Nanobody design against the HicB family antitoxin of Aerococcus sanguinicola

Target, a type II toxin-antitoxin system HicB family antitoxin: MKKLIYPCLIREEDNVYYAEFPDFESCFTDGETFDEAVANAKDLLEGILVVYAKQGKDFPVASRVHGSEEARMVLLEGNLD

Starting nanobody, numbered sequentially rather than by an antibody scheme: QVQLQESGGGLVQPGGSLRLSCAASGSSISDYNMGWYRQAPGKQRELVAAIGRYGGTNYADSVKGRFTISRDNAKNTVYLQMNSLKPEDTAVYYCTALDLPTLERYWGQGTQVTVSS

Folding the sequences together gives this model.
Amino acid sequence: MKKLIYPCLIREEDNVYYAEFPDFESCFTDGETFDEAVANAKDLLEGILVVYAKQGKDFPVASRVHGSEEARMVLLEGNLD
Amino acid sequence: QVQLQESGGGLVQPGGSLRLSCAASGSSISDYNMGWYRQAPGKQRELVAAIGRYGGTNYADSVKGRFTISRDNAKNTVYLQMNSLKPEDTAVYYCTALDLPTLERYWGQGTQVTVSS
């Protein structure tokens, strides 16, 4: 079992939480609450890691990203089964 | 296997408006993250706007406040309302859909938007 950690940027607008991973192109999801967006983002990350493994692609090195007034940064762990 | 068809592009003067539509077929867009990218000649394609399953939106800084993405799942269609158009908005605009379980991304054929006097 391999564990990989990536930053996720979460922004709230109009009571919807938008979550995206800067290390993966166009990799985003959302949720109706902060916790839901985090849970959905974790599911998305694990799916991305499975796709990368199936394609034989190298996993990206996690970026150094900072939170801002507009977006909080959360570190999310993906488990590769 | 979703198929995407853009429409609504054209020639418009600076300061004008256009509304792009992206009609989907083959699958419902309800479970897809949808978006619009654009590509000017000789440049890399860039994200313009994205919209999630719950309606969360994100915009490129260059279009914030001028462009609005929306989705109508009942009509299986995504829209891009473009206001206050500038010459630098000239590009081919592509609709895209990301299938989250498989991470397959689908693209339309593109529609040309030209902003010129």

Every structure and every effect on binding described here comes from computation, not from experiment.

Trial 1. G56D in CDR2 and L98D in CDR3 add two acidic side chains to the binder. The starting baseline has no reliable pose, so neither old residue has known contacts. Here's what the pair does in the model: it lowers affinity. The variant's placement is just as uncertain, leaving no structural explanation, and both mutations are dropped.

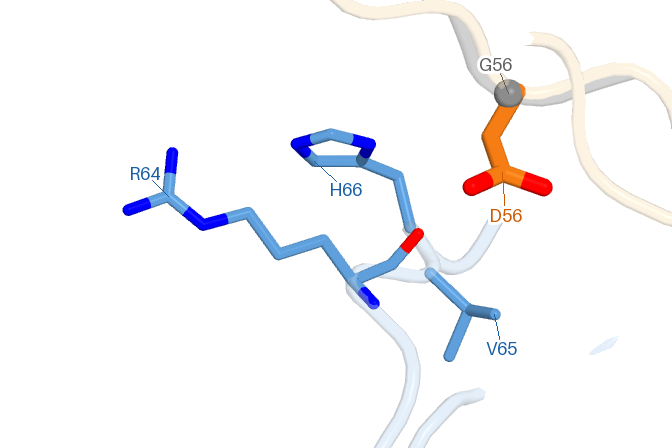
G56D near target Arg64, Val65 and His66, with the old binder laid onto the new pose; in close-ups, old side chains are gray, new ones orange and target residues blue. Here and below, any dashes link polar atoms that lie close in one sampled model; the discussion ignores those that don't recur across predictions.

Trial 2. I51L and G56R alter CDR2, and R105Y trades a charge for an aromatic ring in CDR3. The original residues have no established partners. Incorporating the three is predicted to reduce affinity. No dependable binding mode appears, and the baseline stands.

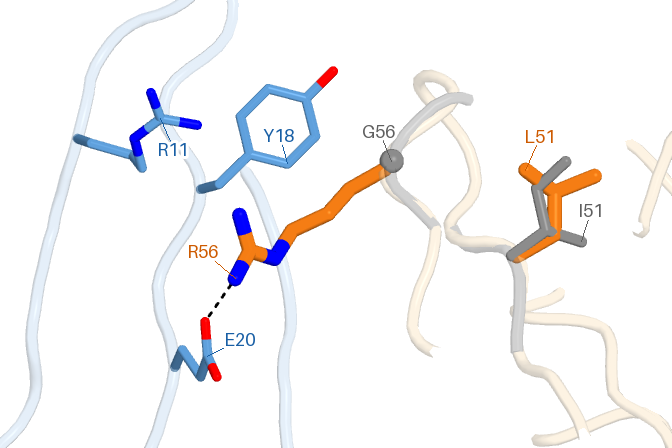
G56R and I51L with target Arg11, Tyr18 and Glu20, the old binder laid onto the new pose.

Trial 3. D31I and N33Q in CDR1 accompany Y54R in CDR2, again at positions whose contacts are unknown. The calculations indicate that this set disfavors complex formation. The binder loses an acid and gains a base, but without a credible pose the result cannot be traced to charge. The set is discarded.

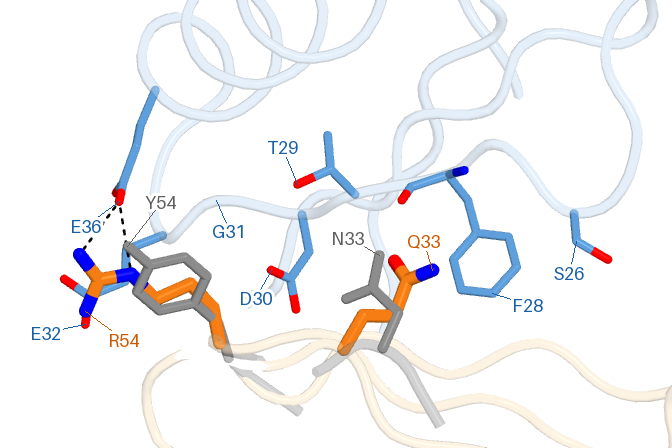
Y54R and N33Q with target Ser26, Phe28 through Glu32, and Glu36.

Trial 4. N33S shortens a CDR1 side chain, while G52N and G56E give side chains to two CDR2 glycines. None of the three has an assigned contact. The short version: likely worse binding. Replacing glycines may restrict the loop, though the pose remains too uncertain to tell. Nothing carries forward.

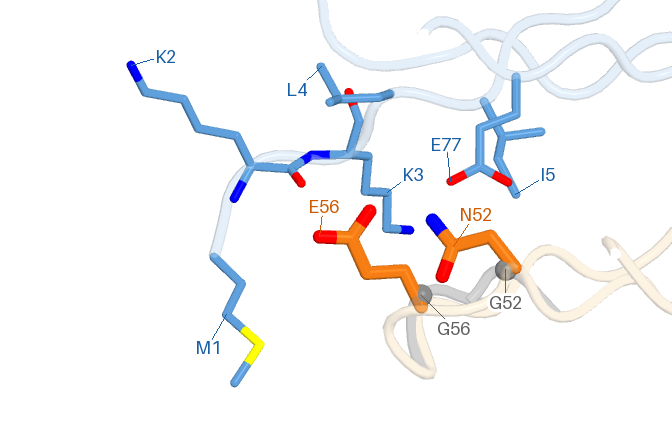
G56E and G52N near target Met1 through Ile5 and Glu77, the old binder laid onto the new pose.

Trial 5. G52N, Y54S and G55L remove a ring and two glycines from CDR2, whose position on the target is still undefined. Here's what they do to this binder: they lower its predicted affinity. The variant also lacks a trustworthy placement, so the cause stays open and the baseline is unchanged.

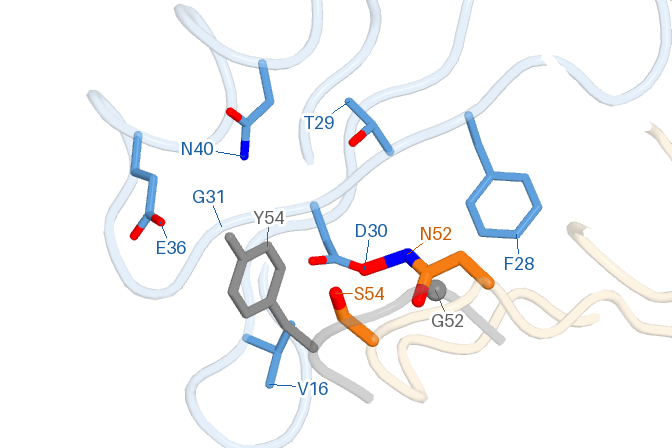
Y54S and G52N with target Val16, Phe28 through Gly31, Glu36 and Asn40.

Trial 6. N33V, G56K and L103F place one mutation in each CDR, at residues with no known partners. Incorporating them is expected to reduce affinity. The added hydrophobic surface and positive charge yield no convincing complex to interpret, and the starting sequence remains the baseline.

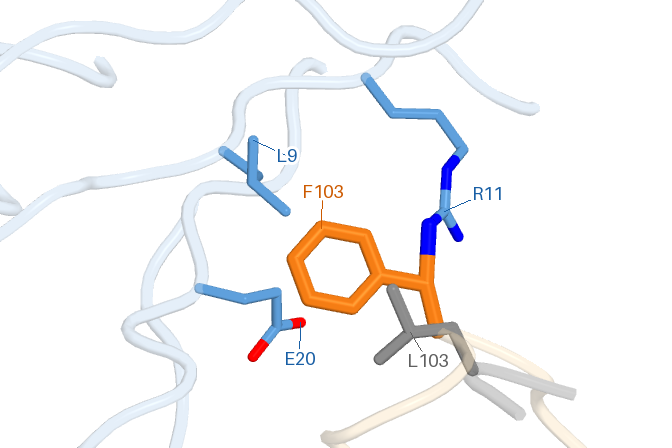
L103F with target Leu9, Arg11 and Glu20, the old binder laid onto the new pose.

Trial 7. N58K adds a positive charge to CDR2, while L100G and L103A trim two leucines from CDR3. The old residues have no defined contacts. The calculations indicate that this combination strongly favors complex formation, and a confident pose emerges. Binder Lys58 lies against target Tyr18 and Glu20 on a strand, forming a salt bridge with the glutamate. Binder Ala103 rests on target Gly47 and Ile48 in a helix, and Gly100 grazes the same helix at Asp43 and Leu44. Plausibly, the smaller side chains let CDR3 approach the helix while the lysine anchors CDR2, although their contributions cannot be separated. All three enter the baseline.

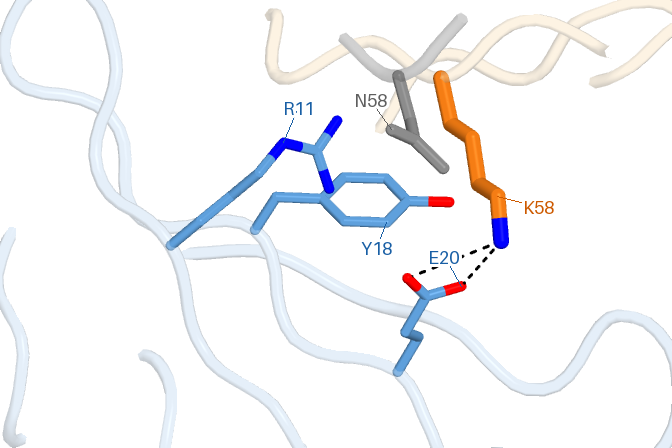
N58K with target Arg11, Tyr18 and Glu20.

Trial 8. Y54P and P101S put a proline into CDR2 and take one out of CDR3. Binder Tyr54 covers target Asp30, Gly31, Glu32 and Glu36, hydrogen bonding to Glu36 and, through its own backbone, to Asp30. Binder Pro101 only brushes target Asp43 and Gly47. The short version: likely much worse binding. The pose is no longer reliable. Proline lacks both the broad ring and a backbone NH, making Y54P a reasonable suspect, though P101S may also loosen CDR3. Neither is kept.

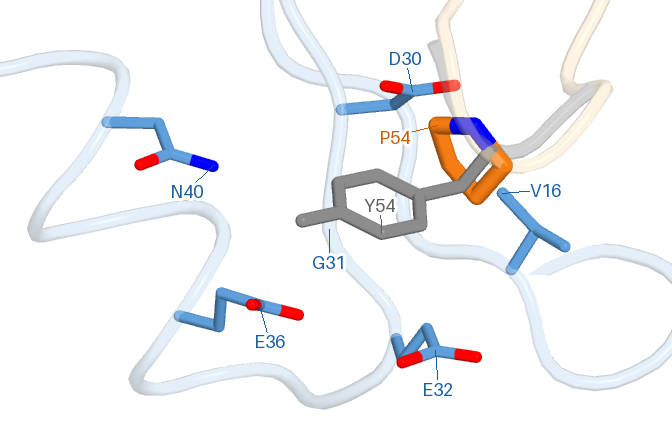
Y54P with target Val16, Asp30 through Glu32, Glu36 and Asn40, the variant laid onto the earlier design's pose.

Trial 9. A50G, Y54K and G56S all fall in CDR2. Binder Ala50 sits against target Phe28, Tyr54 spans the patch from Asp30 to Glu32 plus Glu36, and the Gly56 backbone bonds to target Asp30. Here's what the mutations do: they lower modelled affinity. Binder Lys54 gains a salt bridge to target Glu32 but loses Glu36, and Ser56 adds a hydrogen bond to Asp30 and contact with Tyr18. Meanwhile, binder Gly50 hardly reaches Phe28, and binder Asn33 loses its bond and packing with target Thr29. The new polar contacts apparently fail to repay these losses, and the baseline stays.

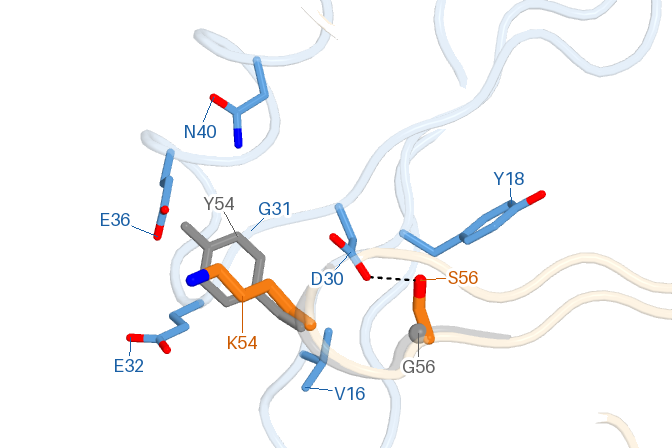
Y54K and G56S with target Val16, Tyr18, Asp30 through Glu32, Glu36 and Asn40.

Trial 10. Y54F removes the hydroxyl from the binder ring that bonds to target Glu36. P101R replaces the proline skimming target Asp43 and Gly47, and R105D reverses the charge of a residue bonded to the backbone of target Ser26. Incorporating these mutations is predicted to boost affinity. Binder Phe54 retains the packing and the backbone bond to Asp30, Arg101 touches the target only lightly, and Asp105 has no persistent partner. The contacts do not explain the gain, but they suggest that both lost hydrogen bonds are dispensable. This becomes the baseline.

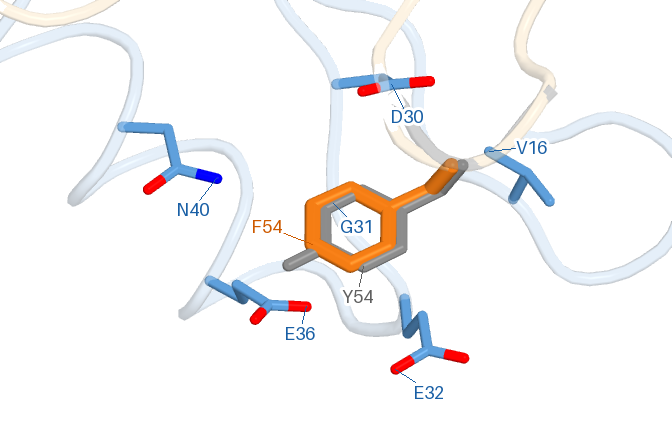
Y54F with target Val16, Asp30 through Glu32, Glu36 and Asn40.

Trial 11. I51Y and F54W enlarge two CDR2 side chains. Binder Ile51 has only a glancing contact with target Phe28, while Phe54 lies over Asp30, Gly31, Glu32 and Glu36. The calculations indicate that the pair favors complex formation. Binder Trp54 keeps the backbone bond and the packing from Asp30 to Glu32, and reaches helix residue Asn40 in place of Glu36. Binder Tyr51 makes no lasting contact, but its neighbor Ala50 now also meets target Tyr18. The larger indole may suit the flat surface around Gly31, or Tyr51 may help by adjusting the loop. Both join the baseline.

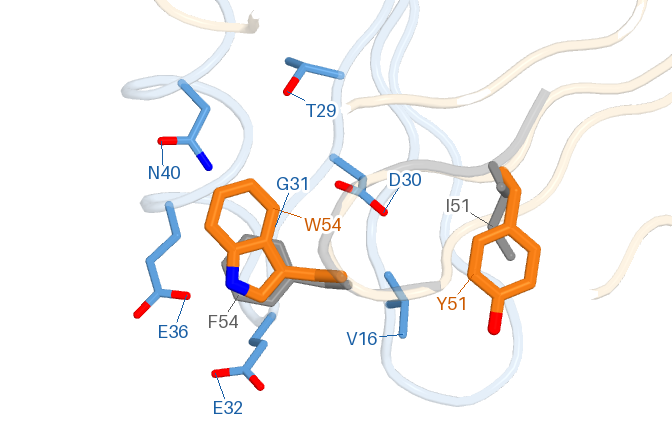
F54W and I51Y with target Val16, Thr29 through Glu32, Glu36 and Asn40.

Trial 12. G35L, K58M and R101I add hydrophobic side chains across the three CDRs. Binder Gly35 has no steady partner, Lys58 packs against target Tyr18 and pairs with Glu20, and Arg101 grazes Asp43 and Gly47. The short version: likely worse binding. Binder Met58 contacts target Tyr18 and Phe28 but cannot form the salt bridge. Leu35 just reaches target Phe28, Ile101 leans on target Asp43, and binder Ala50 loses Tyr18. The missing charge pair is a plausible cost that the added nonpolar contacts do not offset. The set is dropped.

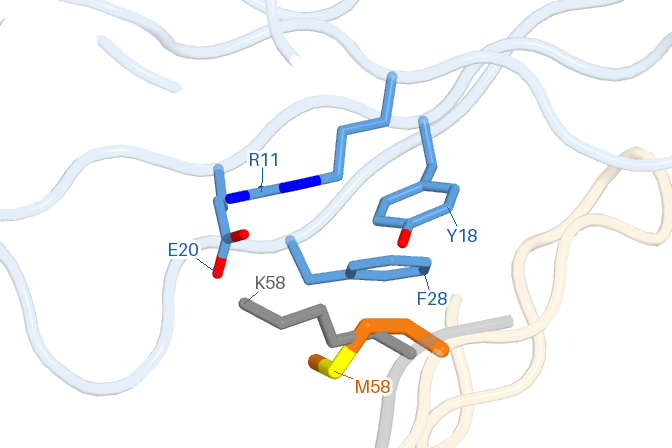
K58M with target Arg11, Tyr18, Glu20 and Phe28.

Trial 13. N33Q lengthens a binder side chain that packs against target Phe28 and Thr29, bonding to the backbone of the first and also to the second. W54N replaces the indole lying over target Gly31, and L98H replaces the leucine against target Leu44. Here's what this combination does: it sharply lowers predicted affinity. No dependable pose survives. An extra methylene could misplace the amide at 33, while the other mutations give up hydrophobic surface, so any of them may contribute. The baseline is retained.

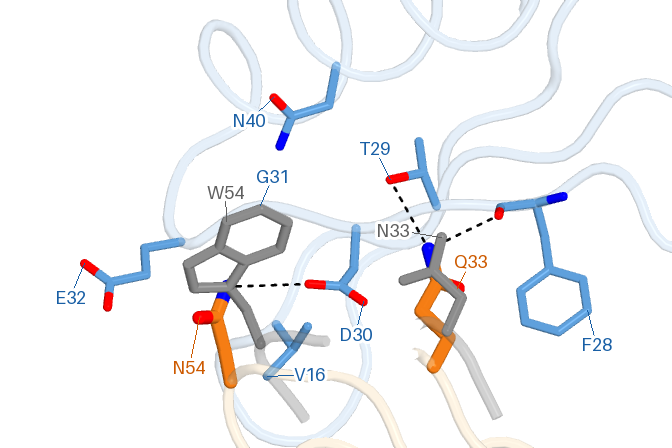
W54N and N33Q with target Val16, Phe28 through Glu32, and Asn40.

Trial 14. N33S shortens the binder residue bonded to target Phe28 and Thr29, and T57I changes one whose backbone bonds to target Arg11. Incorporating the pair is expected to reduce affinity. Binder Ser33 still touches Phe28 but makes neither hydrogen bond, and Ile57 trades the Arg11 bond for faint contacts with target Glu13 and Tyr18. Binder Tyr37 also loses its bond to target Ser26. The thinner hydrogen bond network probably accounts for the decline, and neither mutation is adopted.

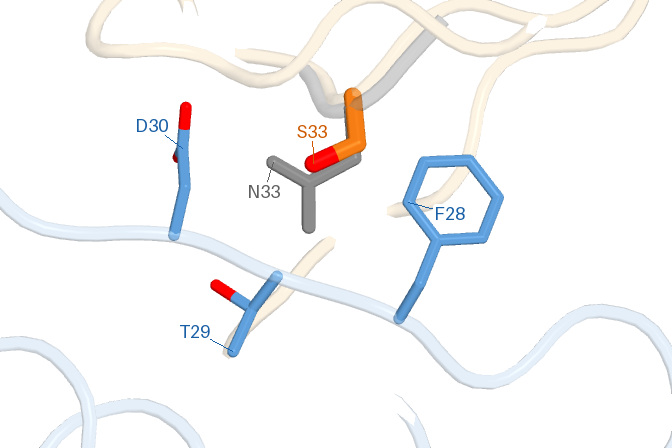
N33S with target Phe28, Thr29 and Asp30.

Trial 15. A50V enlarges the binder residue nestled against target Tyr18 and Phe28. G55N and G56P replace two CDR2 glycines whose backbones bond to target Asp30. The calculations indicate that these mutations strongly disfavor complex formation. The binder can no longer be placed with confidence. Valine may crowd the aromatic rings, and proline, which cannot donate a backbone hydrogen bond, may distort the turn together with the asparagine. The baseline holds.

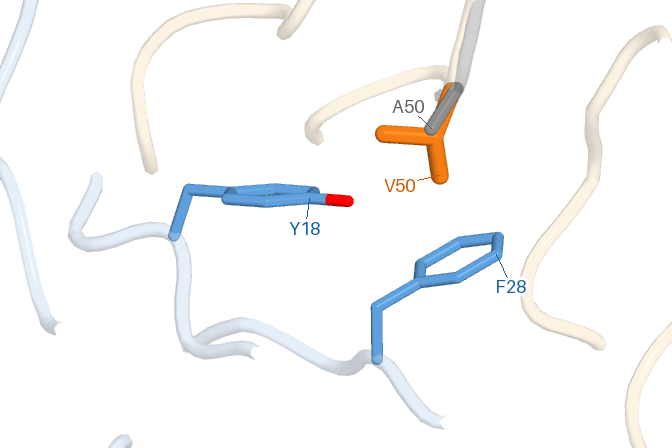
A50V with target Tyr18 and Phe28, the variant laid onto the earlier design's pose.

Trial 16. W54K, L98Y and G100D alter CDR2 and CDR3. Binder Trp54 covers target Asp30 to Glu32 and Asn40, Leu98 meets Leu44, and Gly100 skims Asn40, Asp43 and Leu44. The short version: likely far worse binding. The pose becomes uncertain. Lysine at 54 allowed a pose in trial 9, which hints that the CDR3 mutations share the blame: Tyr98 adds bulk, and Asp100 could put a like charge beside target Asp43. All three are discarded.

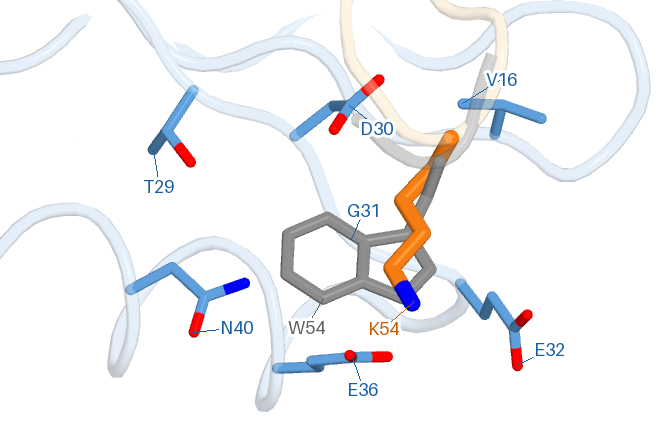
W54K with target Val16, Thr29 through Glu32, Glu36 and Asn40.

Trial 17. G52D adds an acid where the binder lightly touches target Asp30. L98M changes the side chain against target Leu44, and T102F enlarges one that brushes Gly47, Ile48 and Val51. Here's what the set does to this binder: it greatly lowers computed affinity. No reliable complex remains to inspect. Repulsion from Asp30 and crowding at the helix are both plausible, so the conservative L98M cannot be judged separately. The baseline is unchanged.

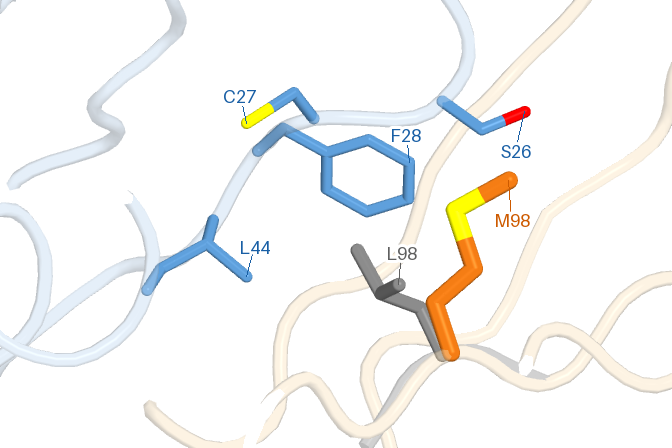
L98M with target Ser26, Cys27, Phe28 and Leu44, the variant laid onto the earlier design's pose.

The best design comes from trial 11 and differs from the start by I51Y, Y54W, N58K, L100G, P101R, L103A and R105D. It has a confidently modelled interface and is predicted to bind far better than the starting nanobody.

Final sequence: QVQLQESGGGLVQPGGSLRLSCAASGSSISDYNMGWYRQAPGKQRELVAAYGRWGGTKYADSVKGRFTISRDNAKNTVYLQMNSLKPEDTAVYYCTALDGRTAEDYWGQGTQVTVSS

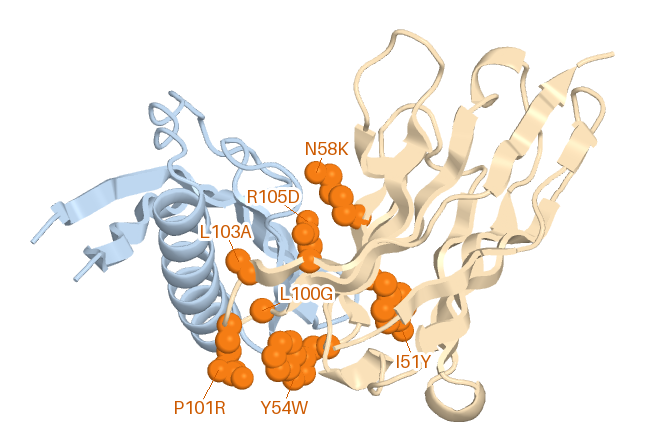
The whole final complex, with the target pale blue, the binder pale orange and side chains that differ from the start as orange spheres.

The predictions favor a binder that grips the target's strands with CDR2 and lays CDR3 against the neighboring helix, although no mutation was tested alone. Target Asp30 is the hub, bonding to the backbones of binder Arg53, Trp54, Gly55 and Gly56. The favored loop keeps its glycines, carries a large aromatic at 54, and holds a small alanine at 50 against target Tyr18 and Phe28. Around it, binder Lys58 supplies a positive charge for target Glu20, the Thr57 backbone bonds to target Arg11, and the Asn33 amide fits target Phe28 and Thr29. From the binder's framework, Tyr37 bonds to target Ser26 and Arg45 pairs with target Glu25.

At the helix, the models prefer binder Leu98 against target Leu44, glycine at 100, and alanine at 103 over target Gly47 and Ile48. Binder positions 51, 101 and 105 make little direct contact, so their roles are less certain. The predictions argue against proline at 54 or 56, acids close to target Asp30 or Asp43, added bulk facing the helix, and giving up Asn33 or the charge at 58.